Substitutions in a nanobody against ribosome-binding factor A

The target, ribosome-binding factor A from bacteria: MTSRRPHRIGEQIQKEISSLLTRGVKDPRIGFVTITGVDMTPDLHLAKVYYTVLGDETSRRDTEKGLKKAVPFLRHELGRRIRLRYTPDLMFVFDSTLDFGERIDNLLKQAAATRSEDDPEASPTD

The starting nanobody, numbered sequentially rather than by an antibody scheme: QVQLQESGGGLVQAGGSLRLSCAASGSIYILNIMGWYRQAPGKLRELVAAIFLTGSTLYADSVKGRFTISRDNAKNTVYLQMNSLKAEDTAVYYCNAITFISRKESDYWGQGTQVTVSS

A model of the two together, with the target as the first chain:
């Protein structure tokens, strides 16, 4: 309840940055990036943009460099898309709490081979 | 919350084609991975194809060259074009979507659409 505005703005920024990375950024160093969340500071001056990337350490380093280089462009385009008094600064933070690589590895295994019958994916709901 | 609705299933003769569609509605957030799974009677559910927000794709070996997945991000819709269908493609096909919000992964599933390939 008390943090609803920064949370709502963070979700909007996640949507806009994800869209811009898909269509607007042409840096080949930016690999297979997924934005996993955006945390706003309470004063709304900084957006911590969490991301993960598919690939090895080289791909991660290249993506970090590419994203850092893209910040001015992304911030400018974000300012045209959101309705805030001023556009927050963007800081990209690698999300070590999600293992996107493991998710992708599982998809690749499913695409190539049979899965264990003992893990039928418990009904994901209640 | 995301709701997924499949369409386009049906009965088709071997060698024929079908196009499945899956429209996502409800929550407005990013569907980072969308895909199709299938389950034939007496078998486990298996991945058929997946497509990322970026347009990159993955295919099960059994469908490579015959099936094509695509997505329309503006409509939050994913498609599966199935060509050169075989009897072994007979199954219920399920749409799946994966999203990341607040650094948490969520999975969503459709109700399924039947595809039956007759000889």
């Amino acid at each position: 309840m008390t943090s609803r505005r920064p949370h709502r703005i963070g979700e909007q920024i996640q949507k806009e940055i994800s869209s811009l990375l898909t269509r607007g950024v042409k840096d080949p160093r930016i690999g297979f990036v997924t934005i996993t969340g955006v945390d706003m500071t309470p004063d709304l001056h900084l957006a911590k943009v969490y991301y993960t990337v598919l690939g090895d350490e080289t791909s991660r380093r290249d993506t970090e460099k590419g994203l850092k280089k893209a910040v001015p462009f992304l911030r400018h385009e974000l300012g045209r898309r959101i309705r805030l008094r001023y556009t927050p600064d963007l800081m990209f933070v690698f999300d070590s709490t999600l293992d996107f690589g493991e998710r992708i590895d599982n998809l690749l295994k499913q695409a190539a081979a049979t899965r264990s019958e003992d893990d039928p994916e418990a009904s994901p709901t209640d | 919350q995301v709701q997924l609705q499949e369409s386009g299933g049906g009965l088709v003769q071997a060698g024929g084609s079908l196009r499945l569609s899956c429209a996502a509605s409800g929550s407005i957030y990013i569907l980072n991975i969308m895909g199709w799974y299938r389950q034939a009677p007496g078998k486990l559910r298996e991945l058929v194809a997946a497509i990322f927000l970026t347009g990159s794709t993955l295919y099960a070996d059994s469908v490579k060259g015959r099936f094509t997945i695509s997505r329309d991000n503006a409509k939050n819709t994913v498609y599966l074009q199935m060509n050169s269908l075989k009897a072994e493609d007979t199954a219920v096909y399920y749409c799946n979507a994966i999203t990341f919000i607040s650094r948490k992964e969520s999975d969503y599933w459709g109700q399924g659409t039947q595809v039956t390939v007759s000889s």

Every structure and outcome here comes from computer prediction, not from an assay.

How would N32->D, in the binder's CDR1, change the interaction with the target?

Prediction: It would strengthen it greatly. The starting design cannot be placed reliably on the target, whereas this mutant can, with D32 against T34 on a target strand. That contact alone hardly explains so large a gain. The mutant becomes the parent, the best design so far, on which the next substitution is made.

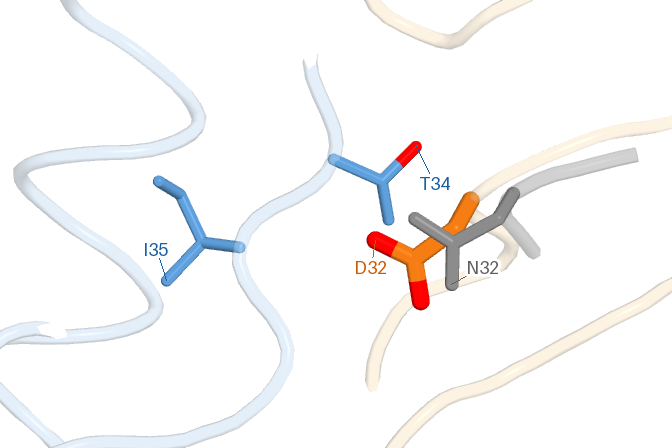
N32->D near target T34 and I35, with the old side chain gray, the new one orange and target residues blue. Dashes in these pictures mark polar contacts in a single prediction; the text follows the consensus of the predictions, so the two can differ.

Does the F52->W mutant have less predicted affinity than the parent?

Prediction: No, it has more. In CDR2, F52 lies against target F32, L54 and F100. Tryptophan keeps the first two contacts and adds hydrogen bonds to target T34 and the backbone of target F32, while binder L58 reaches target L108. A ring that can also donate a hydrogen bond probably suits this mixed oily and polar patch. W52 is carried forward.

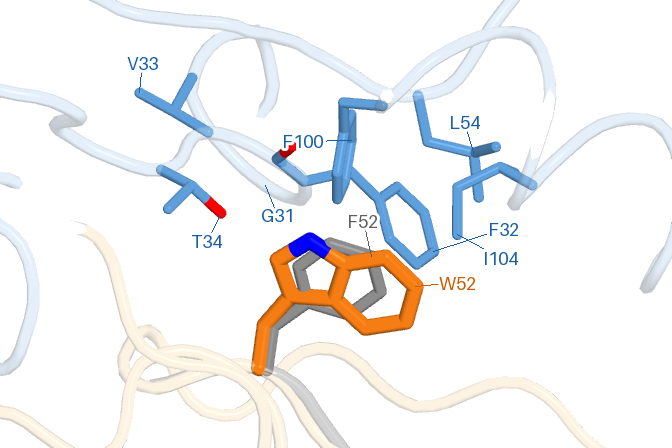
F52->W among target F32, T34, L54 and F100.

Suppose D32->Q/L53->H were present. Would this be a poorer binder?

Prediction: Yes, a poorer one. Q32 still touches target T34 and adds a hydrogen bond to the backbone of target I35. In CDR2, however, L53 rests on target S18 and hydrogen-bonds through its backbone to T22, while histidine only leans on T22. Binder Y29 also loses its hydrogen bonds to target E11 and Q14. These losses may outweigh the new bond, though we cannot blame either substitution alone.

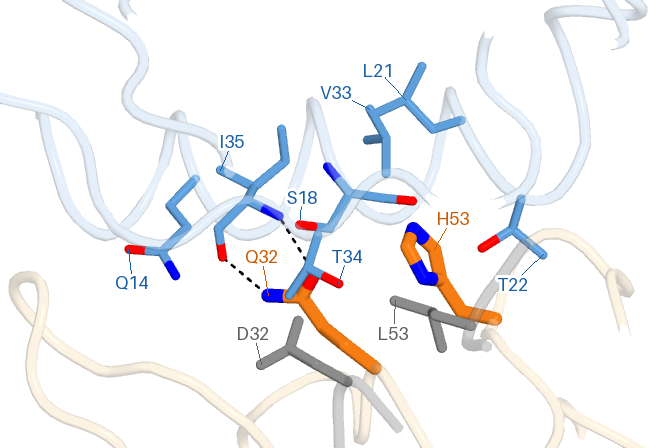
D32->Q/L53->H with target S18, T22, T34 and I35.

If you tried W52->Q/L53->D, what would you anticipate for binding?

Prediction: A steep decline. The binder no longer has a dependable placement, so there are no new contacts to read. Exchanging adjacent hydrophobic residues for polar ones plausibly removes CDR2's hold on target F32, L54 and S18, but their shares cannot be separated.

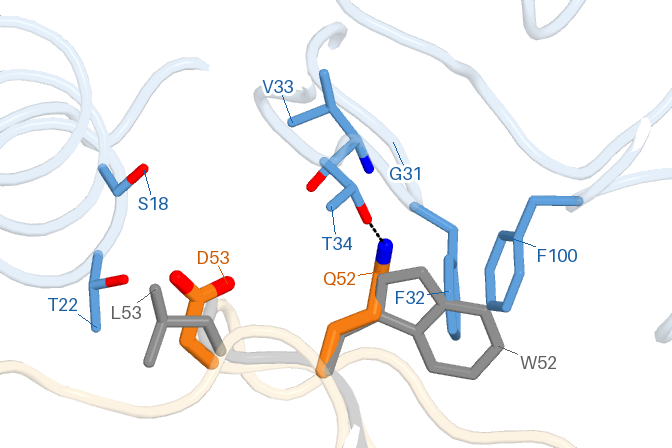
W52->Q/L53->D with target S18, T22, F32 and T34.

How would D32->V/E105->S change the interaction?

Prediction: It would weaken it greatly. Valine still contacts target T34. In CDR3, serine trades the salt bridge between E105 and target R103 for hydrogen bonds to target D99 and R103. Farther away, binder Y29 lets go of target E11 and its hydrogen bond to Q14. Either substitution could be responsible, and the parent stays.

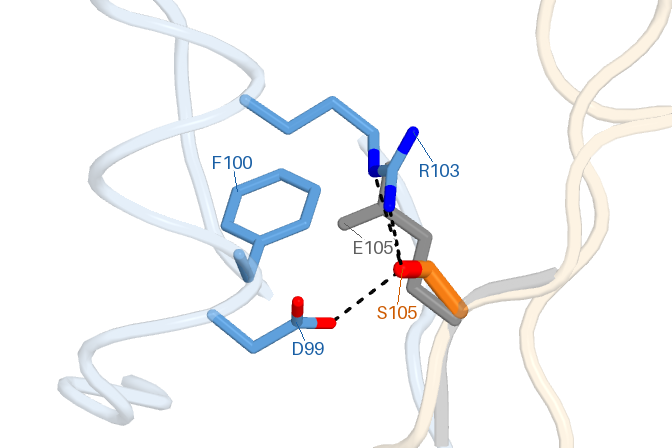
E105->S beside target D99, F100 and R103.

Does the F100->Y mutant retain less predicted affinity than the parent?

Prediction: No, it retains about the same. The binder's F100, in CDR3, sits against target T34, T36, L98 and F100, with a backbone hydrogen bond to Q14. Tyrosine keeps all but the L98 contact. The ring seems to do the work, with the hydroxyl finding no partner, and phenylalanine stays.

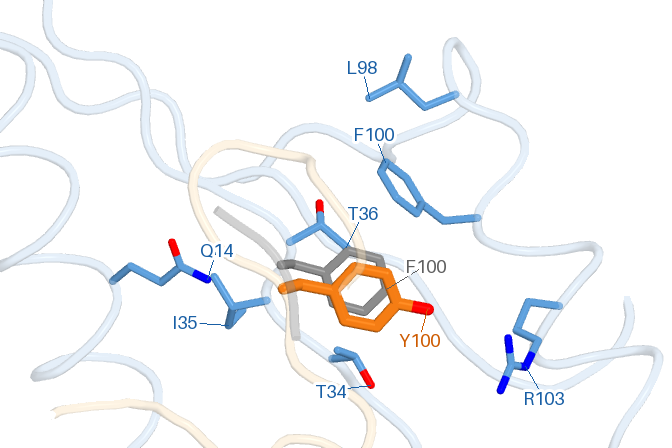
Binder F100->Y among target Q14, T34, T36, L98 and F100.

Suppose L53->I/F100->I were present. Would this be a poorer binder?

Prediction: Yes, a poorer one. I53 touches target S18 and T22 but lacks the backbone hydrogen bond to T22. I100 keeps target Q14, T36 and F100 but loses T34 and L98. New polar contacts from binder S102 and R103 evidently do not compensate. Both replacements are hydrophobic, so shape may be the difficulty, at either position or both.

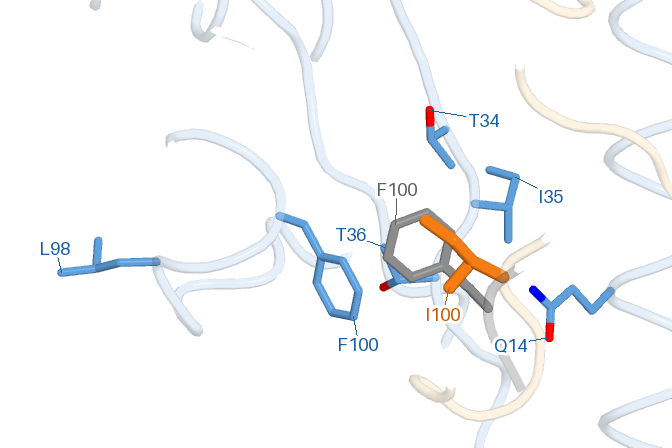
Binder F100->I among target Q14, T34, T36, L98 and F100.

If you tried Y29->F/D107->S, what would you anticipate?

Prediction: An improvement. In CDR1, F29 gives up tyrosine's hydrogen bonds to target E11 and Q14 but still lies along E11, Q14 and K15 of the helix. In CDR3, S107 abandons a salt bridge to target R103 and only grazes T125. The binder shifts, bringing its L47 onto target L108 and its I98 onto target F100. That added hydrophobic contact may repay the lost polar bonds. Neither substitution can claim the gain alone, and both enter the parent.

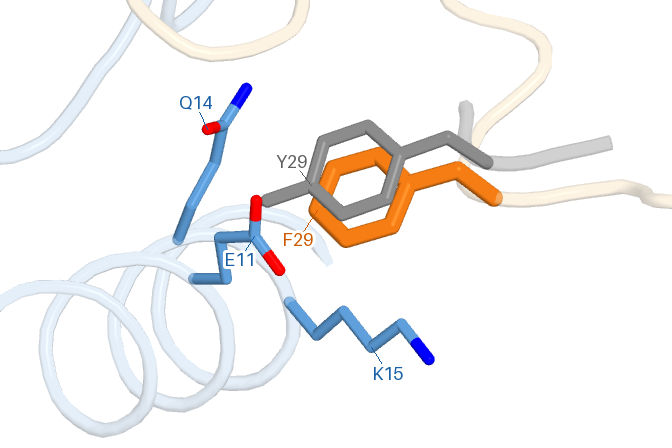
Y29->F along target E11, Q14 and K15.

How would E105->Y change the interaction?

Prediction: It likely wouldn't change it. The salt bridge to target R103 gives way to a ring contact with target L107. As the binder moves, it gains contacts with target I104 and loses those with L108. This looks like an even trade along one helix, and E105 stays.

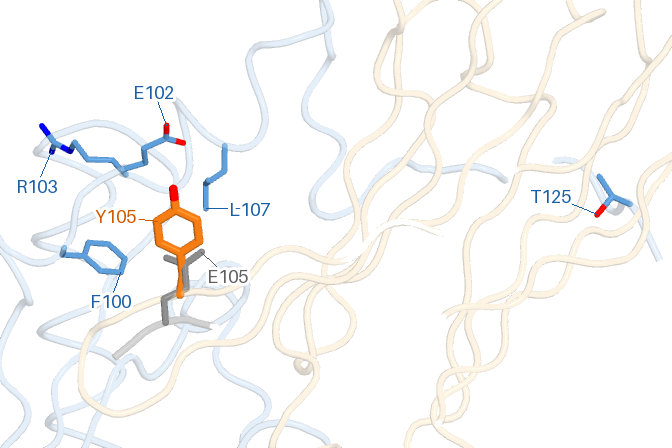
E105->Y near target F100, R103 and L107.

Does the L53->D mutant retain less predicted affinity than the parent?

Prediction: Yes, much less. Leucine rests on target S18, whereas aspartate hardly reaches S18 or T22. Binder F29 also loses its contacts with E11, Q14 and K15 on the same target helix. A short, charged side chain probably cannot replace leucine's nonpolar surface, and the disturbance seems to spread to CDR1.

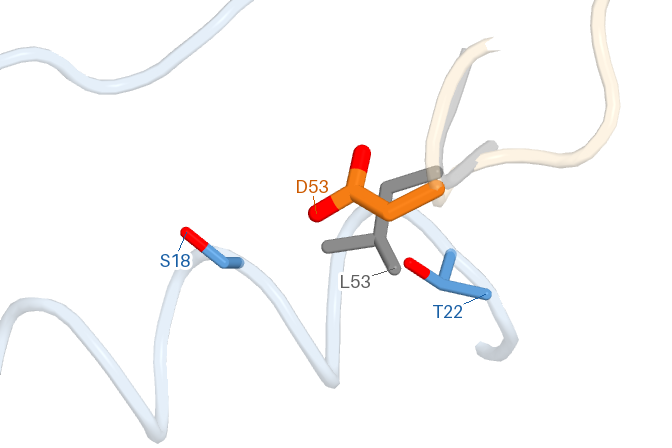
L53->D facing target S18 and T22.

Suppose S102->Y were present. Would this be a poorer binder?

Prediction: No, about as good as before. S102, in CDR3, only skims target H7, E11, Q14, T36 and G37. Tyrosine settles against H7 and E11 and hydrogen-bonds to E11. There is apparently room for a ring, but the extra contacts bring no clear benefit, so serine stays.

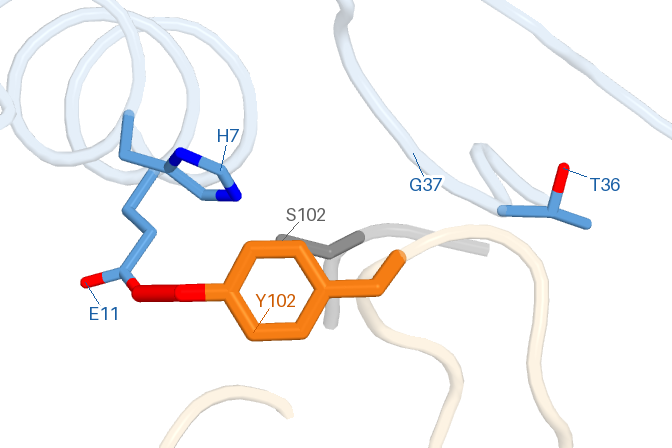
S102->Y near target H7, E11, T36 and G37.

If you tried R103->Y in the binder, what would you anticipate?

Prediction: Essentially no change. This CDR3 arginine pairs backbone to backbone with target T36, touches Y50, forms a salt bridge with D95 and hydrogen-bonds to T97. Tyrosine keeps the backbone pairing and Y50, lies over target T36, G37 and D39, and hydrogen-bonds to D39. One polar anchor appears to stand in for another. The parent keeps arginine.

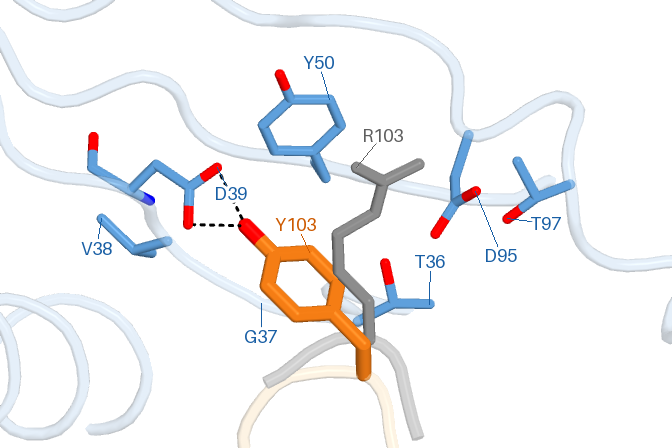
Binder R103->Y with target T36, D39, Y50, D95 and T97.

How would S102->A change the interaction?

Prediction: It likely wouldn't change it. Alanine brushes target Q14, T36 and G37, much as serine does. With a small and a large replacement both tolerated, this side chain seems to contribute little, and serine remains.

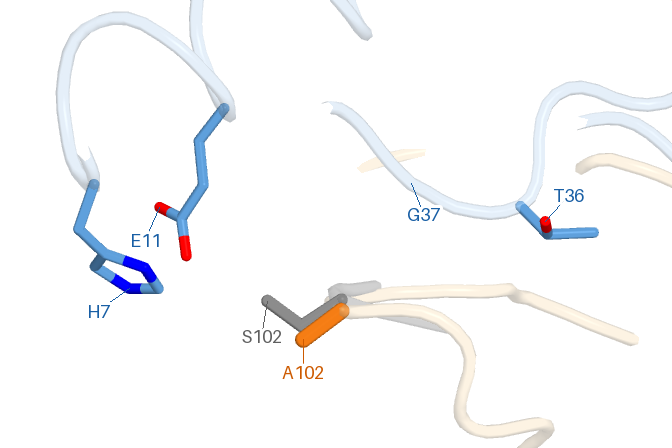
S102->A near target H7, E11, T36 and G37.

Does the L53->K mutant retain less predicted affinity than the parent?

Prediction: Yes, it retains less. Lysine hydrogen-bonds to target S18, where leucine makes a nonpolar contact, but binder F29 again leaves target E11, Q14 and K15. Binder R38 also ends up near the like-charged target R115. Both charges have now fared worse at position 53, suggesting that leucine's uncharged bulk helps seat the binder on this helix.

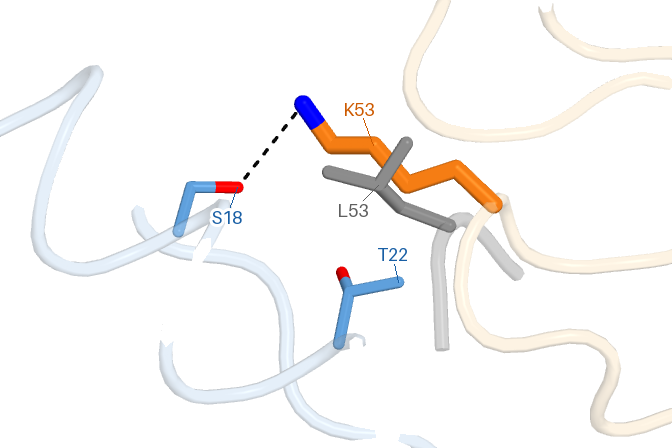
L53->K facing target S18 and T22.

Suppose E105->Q were present. Would this be a poorer binder?

Prediction: No, about as good as before. Glutamine keeps the size but not the charge, and makes only glancing contact with target F100 and R103. As with tyrosine, losing the salt bridge carries no clear cost, so it is probably dispensable. The parent is unchanged.

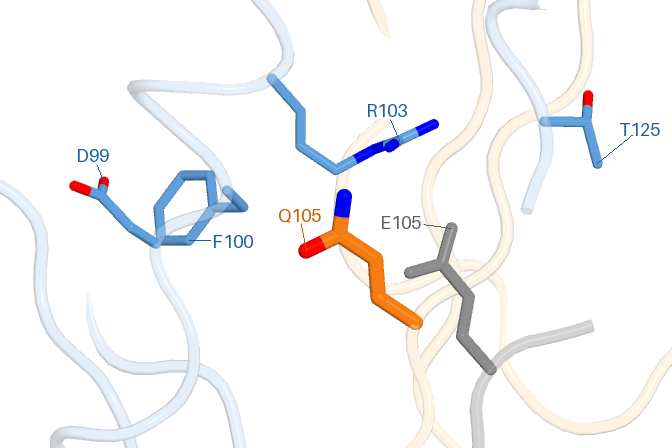
E105->Q near target D99, F100 and R103.

If you tried R103->L in the binder, what would you anticipate?

Prediction: A decline. Leucine keeps the backbone pairing with target T36 and the contact with Y50, but cannot bond to D95 or T97. The binder shifts, its I33 leaving target F100 and its L47 and L58 leaving target L108. Since tyrosine is tolerated, what matters is probably a long side chain with a polar tip, more than positive charge.

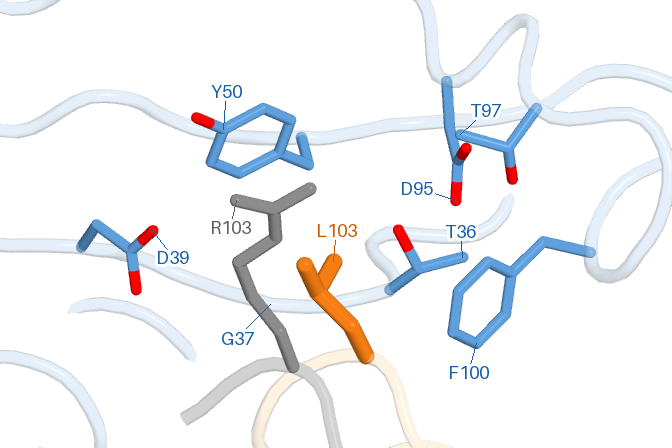
Binder R103->L with target T36, Y50, D95 and T97.

How would D32->N change the interaction?

Prediction: It likely wouldn't change it. Asparagine sits against target T34 just as aspartate does. This reverses the first substitution, yet the large early gain is not undone. Perhaps, with W52, F29 and S107 present, the binder's placement no longer depends on aspartate. D32 stays, but its value evidently depends on the rest of the sequence.

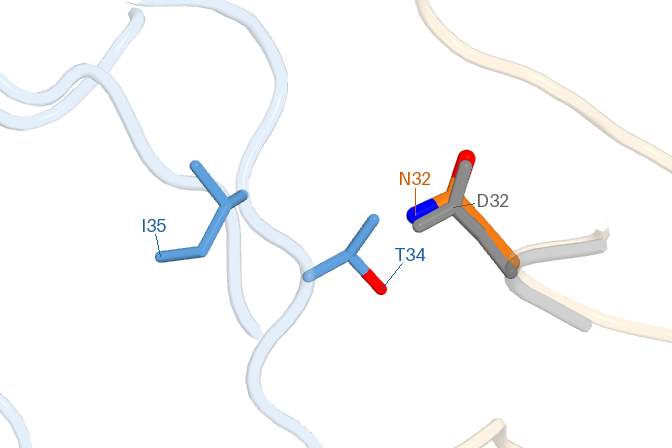
D32->N near target T34 and I35.

The best design overall therefore carries Y29->F/N32->D/F52->W/D107->S. It is predicted to bind far better than the starting nanobody, with a confidently modelled interface.

Its sequence: QVQLQESGGGLVQAGGSLRLSCAASGSIFILDIMGWYRQAPGKLRELVAAIWLTGSTLYADSVKGRFTISRDNAKNTVYLQMNSLKAEDTAVYYCNAITFISRKESSYWGQGTQVTVSS

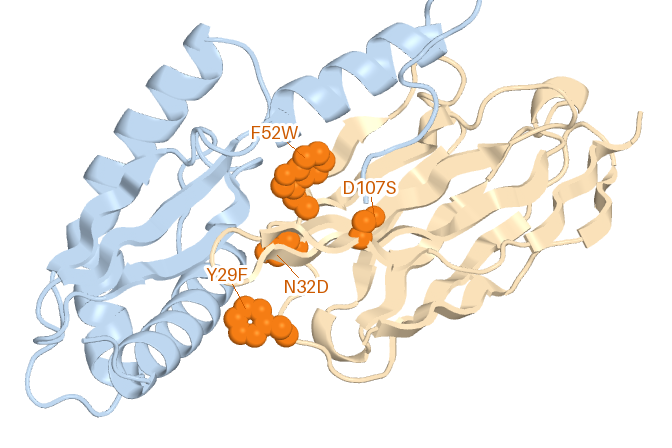
The whole final complex, with the target pale blue, the binder pale orange and the side chains that differ from the start as orange spheres.

What, then, does this target want from a binder? The predictions favor tryptophan at binder position 52, covering target F32 and L54 while hydrogen-bonding there, and leucine at 53 against target S18. They favor a long, polar-tipped residue at 103, arginine or tyrosine, with its backbone paired to target T36. An aromatic ring at binder 100 sits well over target T34 and T36, and aspartate, or asparagine in the final background, suits position 32. F29 along the target's E11 to K15 stretch is favored together with S107, with binder I33, I98, L47 and L58 supplying hydrophobic contact to target F100 and L108.

Binder positions 102 and 105 tolerate the single substitutions tried, without gain. The predictions argue against charge at 53, leucine at 103 and replacing both 52 and 53 with polar residues. They also discourage choosing a substitution merely because it adds a hydrogen bond, since that bond can come with the loss of contacts in another loop.